The target is a DUF3861 domain-containing protein from Pseudomonadota.

Target sequence: MKQHRYQITVEHLADAHGNPSTHAEPLRFEAGNHDDILAIAGRMRSRGEFPPDTANALAVGLKLFSEVMLENRGHPLFVDFAPHFRAFMQHLKNGAQRSGADATAAEAAPGSDPQ

Starting minibinder sequence: SNEKVDEFVEEADRSDSPKLKAAARELKSVVDQLEEEPSEELIRQADEAWQRIGEVDPYLSIKVTWFLFLFLASLN

This is the structural model for those sequences.
């Protein structure tokens, strides 16, 4: 099984009112992933579509979610969702902008297919 | 050859779908050619292979999408 191995840590710093956290311990767990999440986050940041921490959150969130979906494809939560997630990923792959790097791909996929 | 794309072909071969098997092999052929010499036409062919994979197996196509997200960026 060719998966990258990660420890995921979620530390609560403050509540929605700005009060210091009352959680004594962060959430920690191991997750496998078919891809290098750090490389994907770096690529997401380099596209410049979002502030860096927004790009990081999107990359990590999508990779963790997609791996759970891929490992549980028969689960009622995911049965009919995969085509919609794929459509979202198509927009992400093509980029909203014709960056110099992907200008050709963006031109070959006209904007008449808004999935 | 690209190890990730070889894995996609192996996964497609475990299916009962001749269409999926053919599309995965087309993707492999196009990726192999892109690694030798990038071109706009080959990038379009990779997208077409990706679309055909998704018509049969959206889960495999999601794996291919993440691969292409990094791979196509590396060609620039």
């Amino acid at each position: 099984m060719k998966q990258h191995r990660y420890q995921i840590t979620v530390e609560h710093l403050a509540d929605a009112h700005g009060n210091p956290s009352t959680h004594a311990e962060p959430l920690r767990f191991e997750a496998g992933n078919h891809d290098d999440i750090l490389a994907i986050a770096g690529r997401m940041r380099s596209r410049g579509e979002f502030p860096p921490d927004t790009a990081n959150a999107l990359a990590v969130g999508l990779k963790l979610f997609s791996e759970v979906m891929l490992e549980n494809r028969g689960h009622p939560l995911f049965v009919d969702f995969a085509p919609h997630f794929r459509a979202f990923m198509q927009h992400l792959k093509n980029g909203a902008q014709r960056s110099g790097a992907d200008a050709t791909a963006a031109e070959a996929a006209p904007g008449s297919d808004p999935q | 050859s690209n190890e990730k794309v070889d894995e996609f072909v192996e996964e497609a071969d475990r299916s009962d779908s001749p269409k999926l098997k053919a599309a995965a092999r087309e993707l492999k052929s196009v990726v192999d050619q892109l690694e030798e010499e990038p071109s706009e036409e080959l990038i379009r062919q990779a997208d077409e292979a990706w679309q055909r994979i998704g018509e049969v197996d959206p889960y495999l196509s999601i794996k291919v999408t993440w691969f292409l997200f990094l791979f196509l960026a590396s060609l620039n």

Every structure here is computed, and every binding outcome is inferred from those models rather than measured.

The first mutant is Asn76Tyr, in the binder's C-terminal tail, where the asparagine makes no lasting contact with the target. Once it is introduced, the design is predicted to become a far weaker binder, so the starting sequence remains the incumbent. The mutant cannot be placed reliably on the target, and the contacts do not explain why.

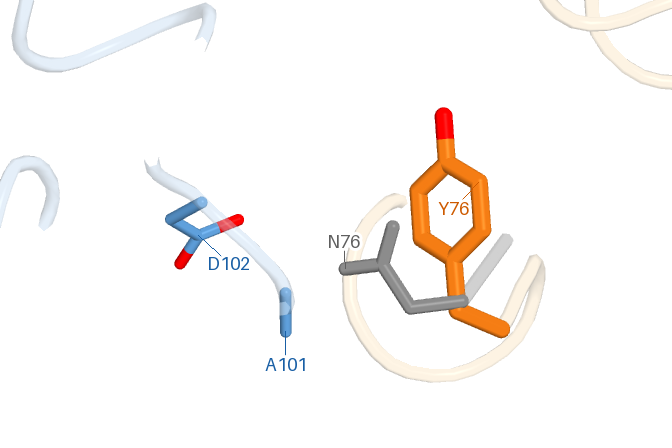
Asn76Tyr is overlaid on the incumbent's pose near target Ala101 and Asp102, with the old side chain gray, the new one orange and target residues blue. In every panel, a dashed line is a polar contact in that particular model; some don't hold up in repeat predictions, and the text doesn't count them.

Lys4Arg changes a lysine in the binder's first helix that forms a salt bridge with target Asp35 and a hydrogen bond to the backbone of target His34. When it is introduced, predicted binding holds about steady. The arginine rests against His34 without either polar interaction, which suggests that neither is essential. Lys4 stays.

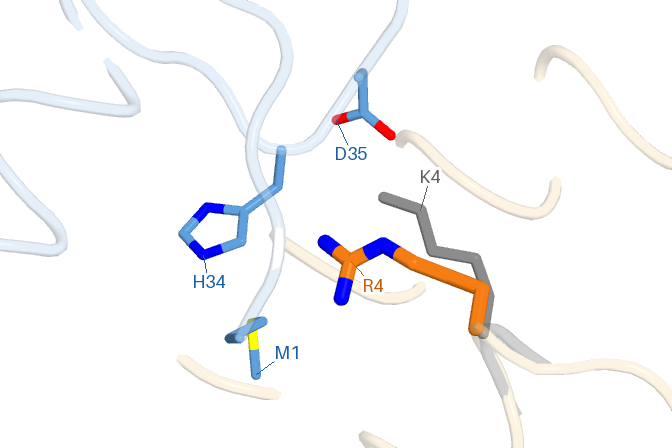
Lys4Arg is shown with target Met1, His34 and Asp35.

Tyr59Phe and Trp66Phe come together in the binder's fourth helix. Tyr59 touches target Met69, Leu70, Arg73 and Ala82 and hydrogen-bonds to the target backbone at Arg73 and Phe78. Trp66 lies against target Ile40, Leu62, Lys63 and Met89 and hydrogen-bonds to target Ser66. The pair leaves modelled binding essentially unchanged and is not kept.

The hydrogen bonds disappear, as do the contacts with target Met69 and Ile40. However, Phe66 packs against target Ser66 and Phe85, and binder Ile62 reaches target Ala82. Aromatic packing may matter more here than the polar groups.

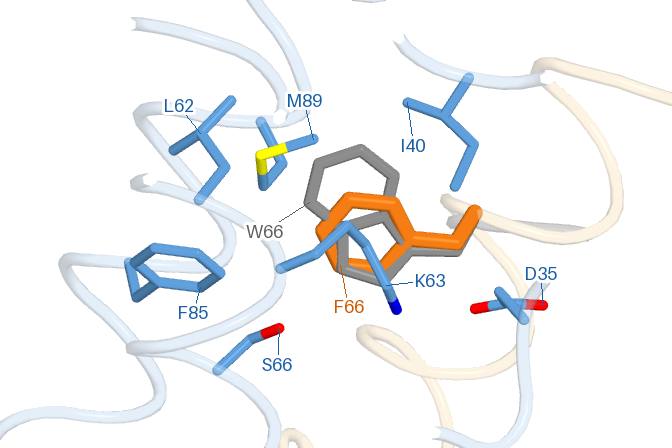
Trp66Phe is shown among target Ile40, Leu62, Lys63, Ser66, Phe85 and Met89.

Asp57Pro alters the binder loop leading into the fourth helix, where the aspartate pairs with target Arg73. Modelling suggests that the binder loses much of its affinity, and Asp57 stays. No dependable bound arrangement emerges. Proline removes the charge and, beside binder Pro58, may also force the loop into an awkward shape.

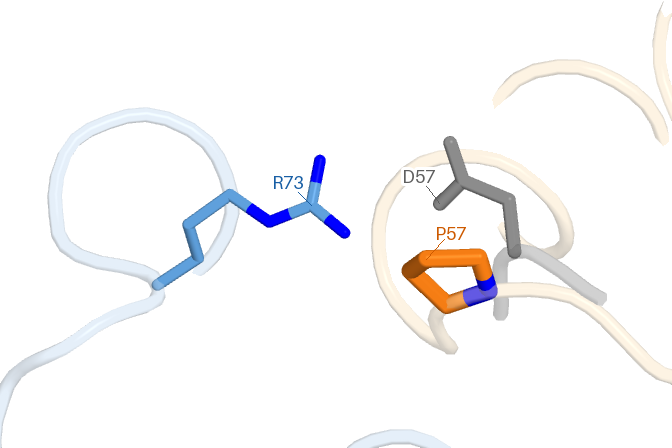
Asp57Pro is overlaid on the incumbent's pose beside target Arg73.

Pro58Val replaces the proline at the start of the binder's fourth helix, which touches target Ala82 and Pro83. Against the incumbent, this mutant is predicted to be a better binder, and it takes over. Valine keeps Ala82 and trades Pro83 for target Arg86. Elsewhere, binder Trp66 gains target Leu92, while binder Tyr59 loses target Met69. Without the proline ring, the helix may settle more comfortably against the target.

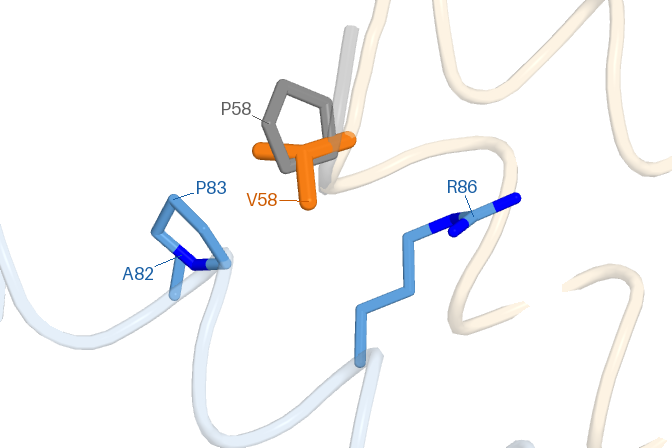
Pro58Val is shown with target Ala82, Pro83 and Arg86.

Phe8Leu trims a residue in the binder's first helix that has no consistent target contact at this stage. With the change in place, the design is expected to bind neither more tightly nor more weakly. Leucine makes no consistent contact either, which probably explains the indifference. Phe8 is retained.

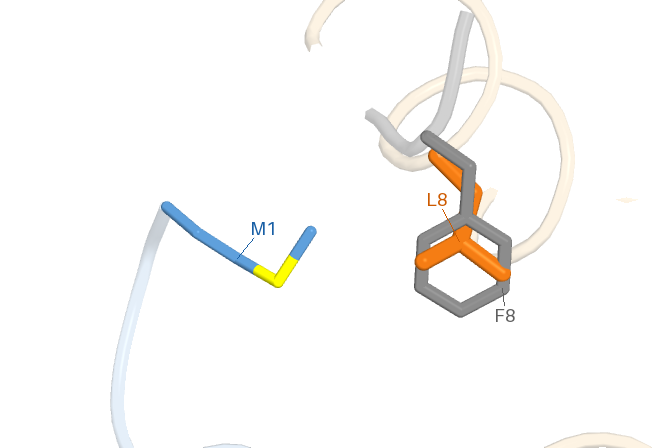
Phe8Leu is shown near target Met1.

Thr65Ile sits midway along the binder's fourth helix, where threonine touches target Met89 and Lys93. When it enters the incumbent, predicted binding improves, and the change is carried forward with Val58. Isoleucine keeps both neighbors and adds target Gln90, although binder Trp50 loses target Lys93 and binder Trp66 loses target Leu92. A larger, hydrocarbon side chain plausibly suits the methionine and the nonpolar stem of the lysine better than a hydroxyl does.

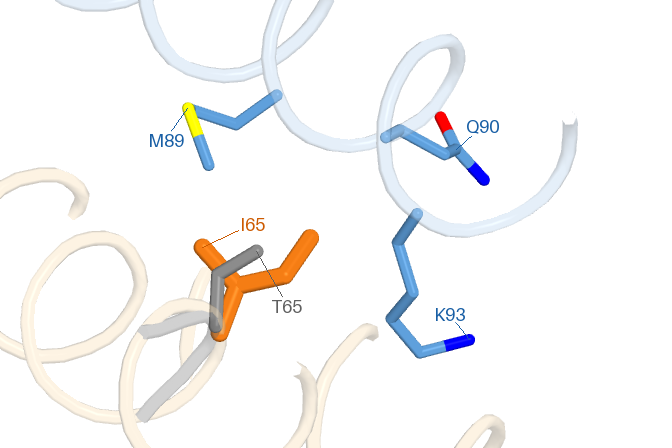
Thr65Ile is shown with target Met89, Gln90 and Lys93.

One helical turn along, Leu68Arg replaces a binder leucine that leans on target Lys93. The change weakens predicted binding and is dropped. Arginine still touches Lys93, but now brings a positive charge close to the lysine's own. Repulsion is the likely cost, and a new salt bridge between binder Glu3 and target Lys2 apparently does not repay it.

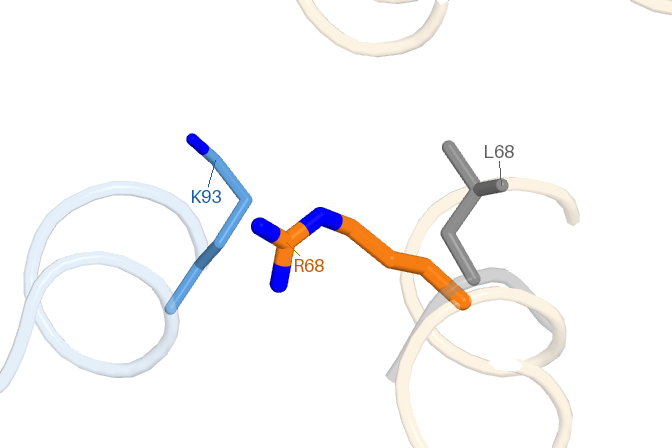
Leu68Arg is shown beside target Lys93.

The next mutant combines Trp50Asp and Lys63Gln. Trp50, in the binder's third helix, lies against target Arg86 and Gln90. The binder's Lys63, in the fourth, touches target Leu70 and sits near the positive charge of target Arg73. Modelling suggests that the binder gains affinity, and both changes join the incumbent.

Asp50 forms a salt bridge with target Arg86, which binder Ile65 now touches too. Gln63 keeps target Leu70, adds target Met1 and removes the like-charge pairing. Both changes seem to suit this positively charged surface, but neither is tested alone, so the credit cannot be assigned.

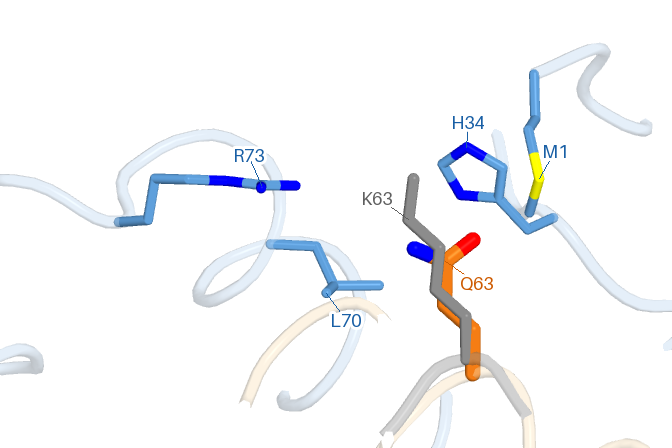
Lys63Gln is shown with target Met1, His34, Leu70 and Arg73.

Glu11Ser removes a charge from the binder's first helix, at a position with no regular partner on the target. Once it is made, the binder is predicted to be about as tight as before, and Glu11 stays. Serine finds no partner either, consistent with a peripheral role. The salt bridge between binder Asp57 and target Arg73, seen in the starting design, reappears without evident benefit.

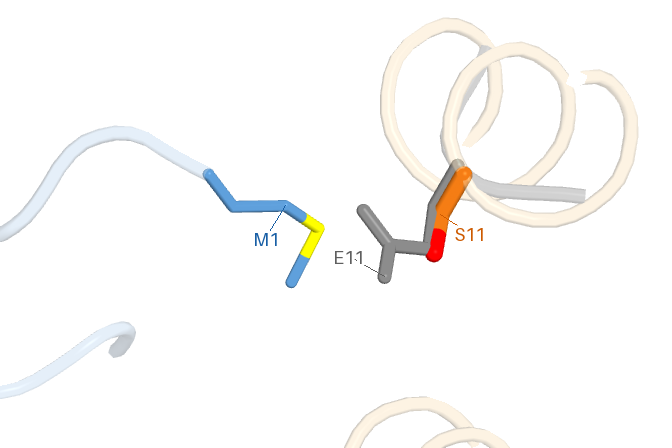
Glu11Ser is shown near target Met1.

Phe8Leu and Tyr59Phe now return as a pair. In this incumbent, binder Phe8 touches target Met1, while binder Tyr59 contacts target Met69, Leu70, Arg73 and Ala82 and hydrogen-bonds to the Arg73 backbone. When both are introduced, computed binding holds roughly steady, and neither is adopted. The packing survives at both positions and only the hydrogen bond goes, again suggesting that the ring at 59 matters more than its hydroxyl.

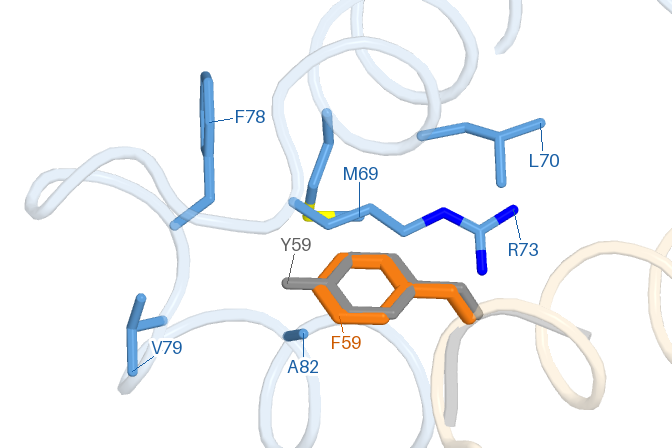
Tyr59Phe is shown among target Met69, Leu70, Arg73, Phe78, Val79 and Ala82.

Trp66Val shrinks the binder tryptophan that nestles among target Ile40, Leu62, Lys63 and Met89 and hydrogen-bonds to target Ser66. It greatly weakens predicted binding and is discarded. The models settle on no convincing complex. Since phenylalanine is tolerated here in an earlier pair, the likely problem is that valine is too small to fill this largely hydrophobic site.

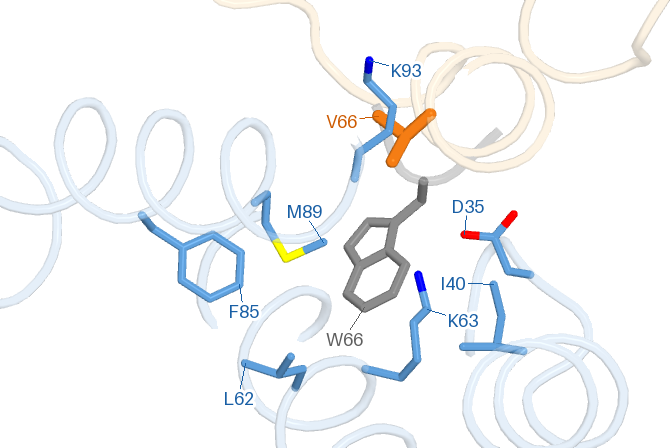
Trp66Val is overlaid on the incumbent's pose among target Ile40, Leu62, Lys63, Phe85 and Met89.

Asp47Pro arrives with Gln63Ser. Asp47, in the binder's third helix, forms a salt bridge with target Lys93, and binder Gln63 touches target Met1 and Leu70. Modelling points to a large loss of affinity, so the incumbent stands. There is no trustworthy pose from which to read new contacts. Proline inside a helix is the natural suspect because it interrupts backbone hydrogen bonding, but the shorter side chain at 63 could contribute.

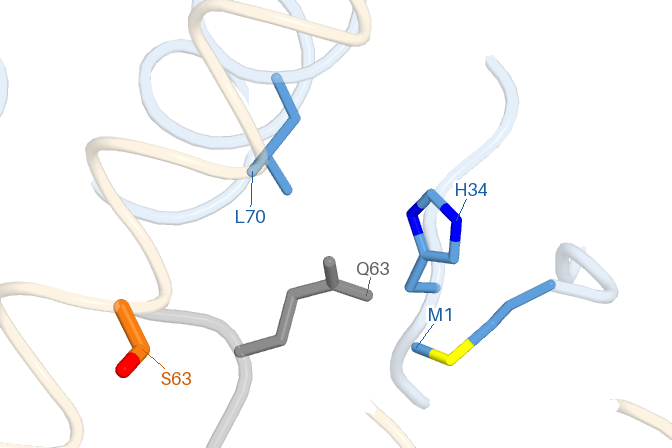
Gln63Ser is overlaid on the incumbent's pose with target Met1, His34 and Leu70.

Asp47Leu is paired with Leu70Trp. Binder Asp47 has its salt bridge to target Lys93, while the binder's own Leu70, in the fourth helix, touches target Ala39, Ile40 and Arg43. Against the incumbent, this mutant is predicted to be a much poorer binder, and it is set aside.

Leu47 merely rests against Lys93, and Trp70 retains only Ile40. Binder Leu68 also loses target Lys93, and binder Phe69 loses target Arg43. The tryptophan may be too bulky for this end of the helix to sit closely, though its effect cannot be separated from the loss of a polar residue at 47.

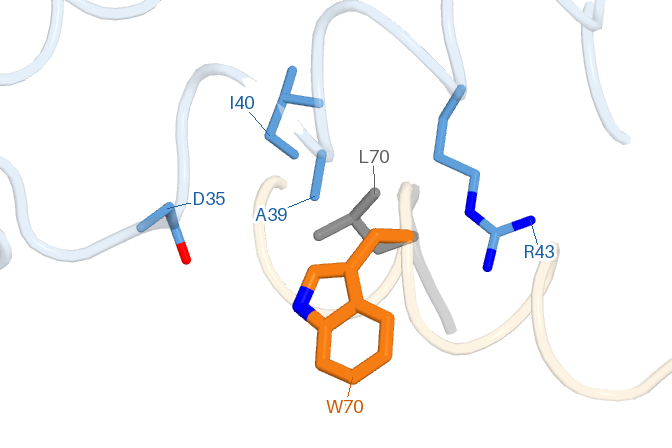
Leu70Trp is shown with target Asp35, Ala39, Ile40 and Arg43.

Glu7Asp shortens a side chain in the binder's first helix that touches target Met1. Once it is introduced, the design is predicted to be neither a tighter nor a weaker binder, and Glu7 stays. Aspartate only grazes target Lys2. Binder Gln63 also loses Met1, while binder Asp57 regains its bridge to target Arg73. Contacts with the target's N-terminus probably contribute little.

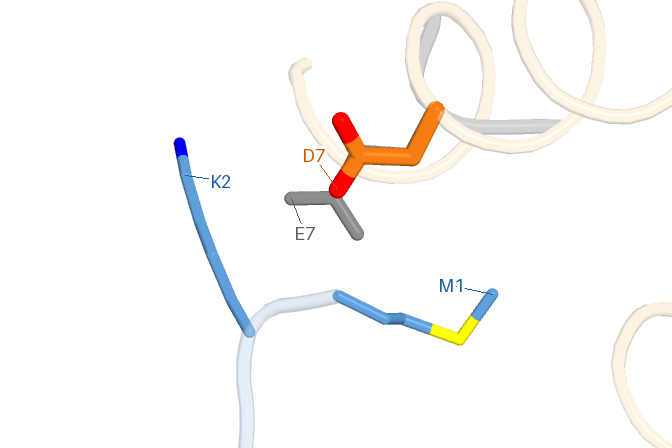
Glu7Asp is shown with target Met1 and Lys2.

Asp47Asn neutralizes the binder aspartate that pairs with target Lys93. When it is introduced into the incumbent, predicted binding stays about level, and the change is not kept. Asparagine hydrogen-bonds to the same lysine, so a polar partner of similar size appears sufficient. Loss of charge alone is therefore unlikely to explain the two double mutants involving this position.

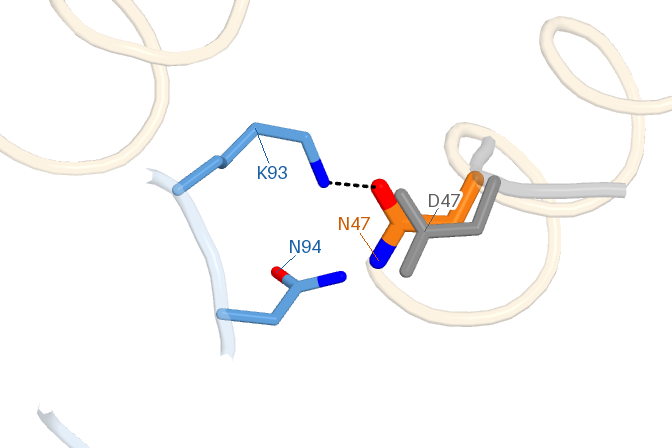
Asp47Asn is shown with target Lys93 and Asn94.

Ile62Trp enlarges a residue in the binder's fourth helix that sits against target Phe85 and Arg86. It sharply weakens modelled binding, and Ile62 stays. The tryptophan keeps both neighbors, adds target Ser66, Met69, Ala82 and Met89, and hydrogen-bonds to the Ala82 backbone. Meanwhile, binder Tyr59 loses target Met69, and binder Trp66 gains target Met44 but loses its hydrogen bond to Ser66. The big ring may crowd its aromatic neighbors, so touching more of the target need not mean fitting it better.

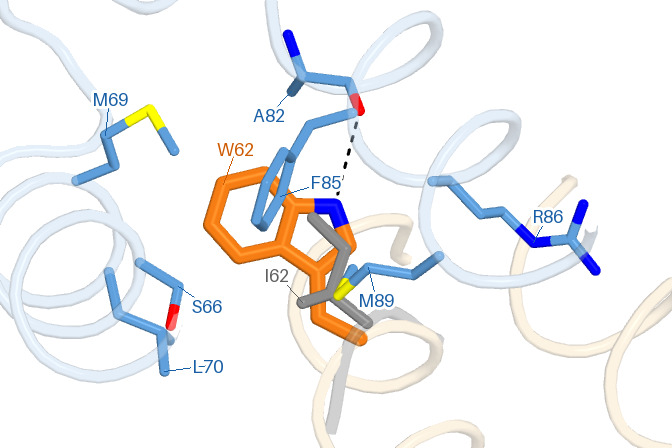
Ile62Trp is shown among target Ser66, Met69, Ala82, Phe85, Arg86 and Met89.

The best design overall carries Trp50Asp, Pro58Val, Lys63Gln and Thr65Ile. It is predicted to bind far better than the starting design, and its interface is modelled with confidence.

Final sequence: SNEKVDEFVEEADRSDSPKLKAAARELKSVVDQLEEEPSEELIRQADEADQRIGEVDVYLSIQVIWFLFLFLASLN

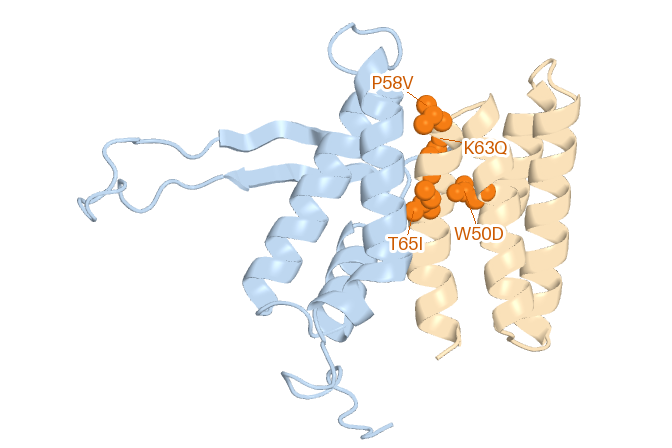
The final complex is shown with the target pale blue, the binder pale orange and the side chains that differ from the start as orange spheres.

The predictions favor a binder whose fourth helix presents a well-fitted hydrophobic face, built from Val58, Tyr59, Ile62, Ile65, Trp66, Phe69 and Leu70. Valine at 58 and isoleucine at 65 each improve predicted binding as single changes. Positions 59 and 66 suit aromatic rings, with their hydrogen bonds apparently optional. Position 62, and possibly 70, prefers a medium-sized aliphatic side chain to tryptophan.

Around that face, the target presents the positive charges of Arg73, Arg86 and Lys93. The models favor meeting them with acidic or neutral binder residues: aspartate or asparagine at 47, aspartate at 57, leucine at 68, and Asp50 together with Gln63. They argue against a positive charge beside target Lys93, a small side chain at binder position 66, excess bulk at 62, and proline at 57 or probably 47. Tyrosine at the binder's C-terminus is also disfavored, for reasons the contacts do not reveal.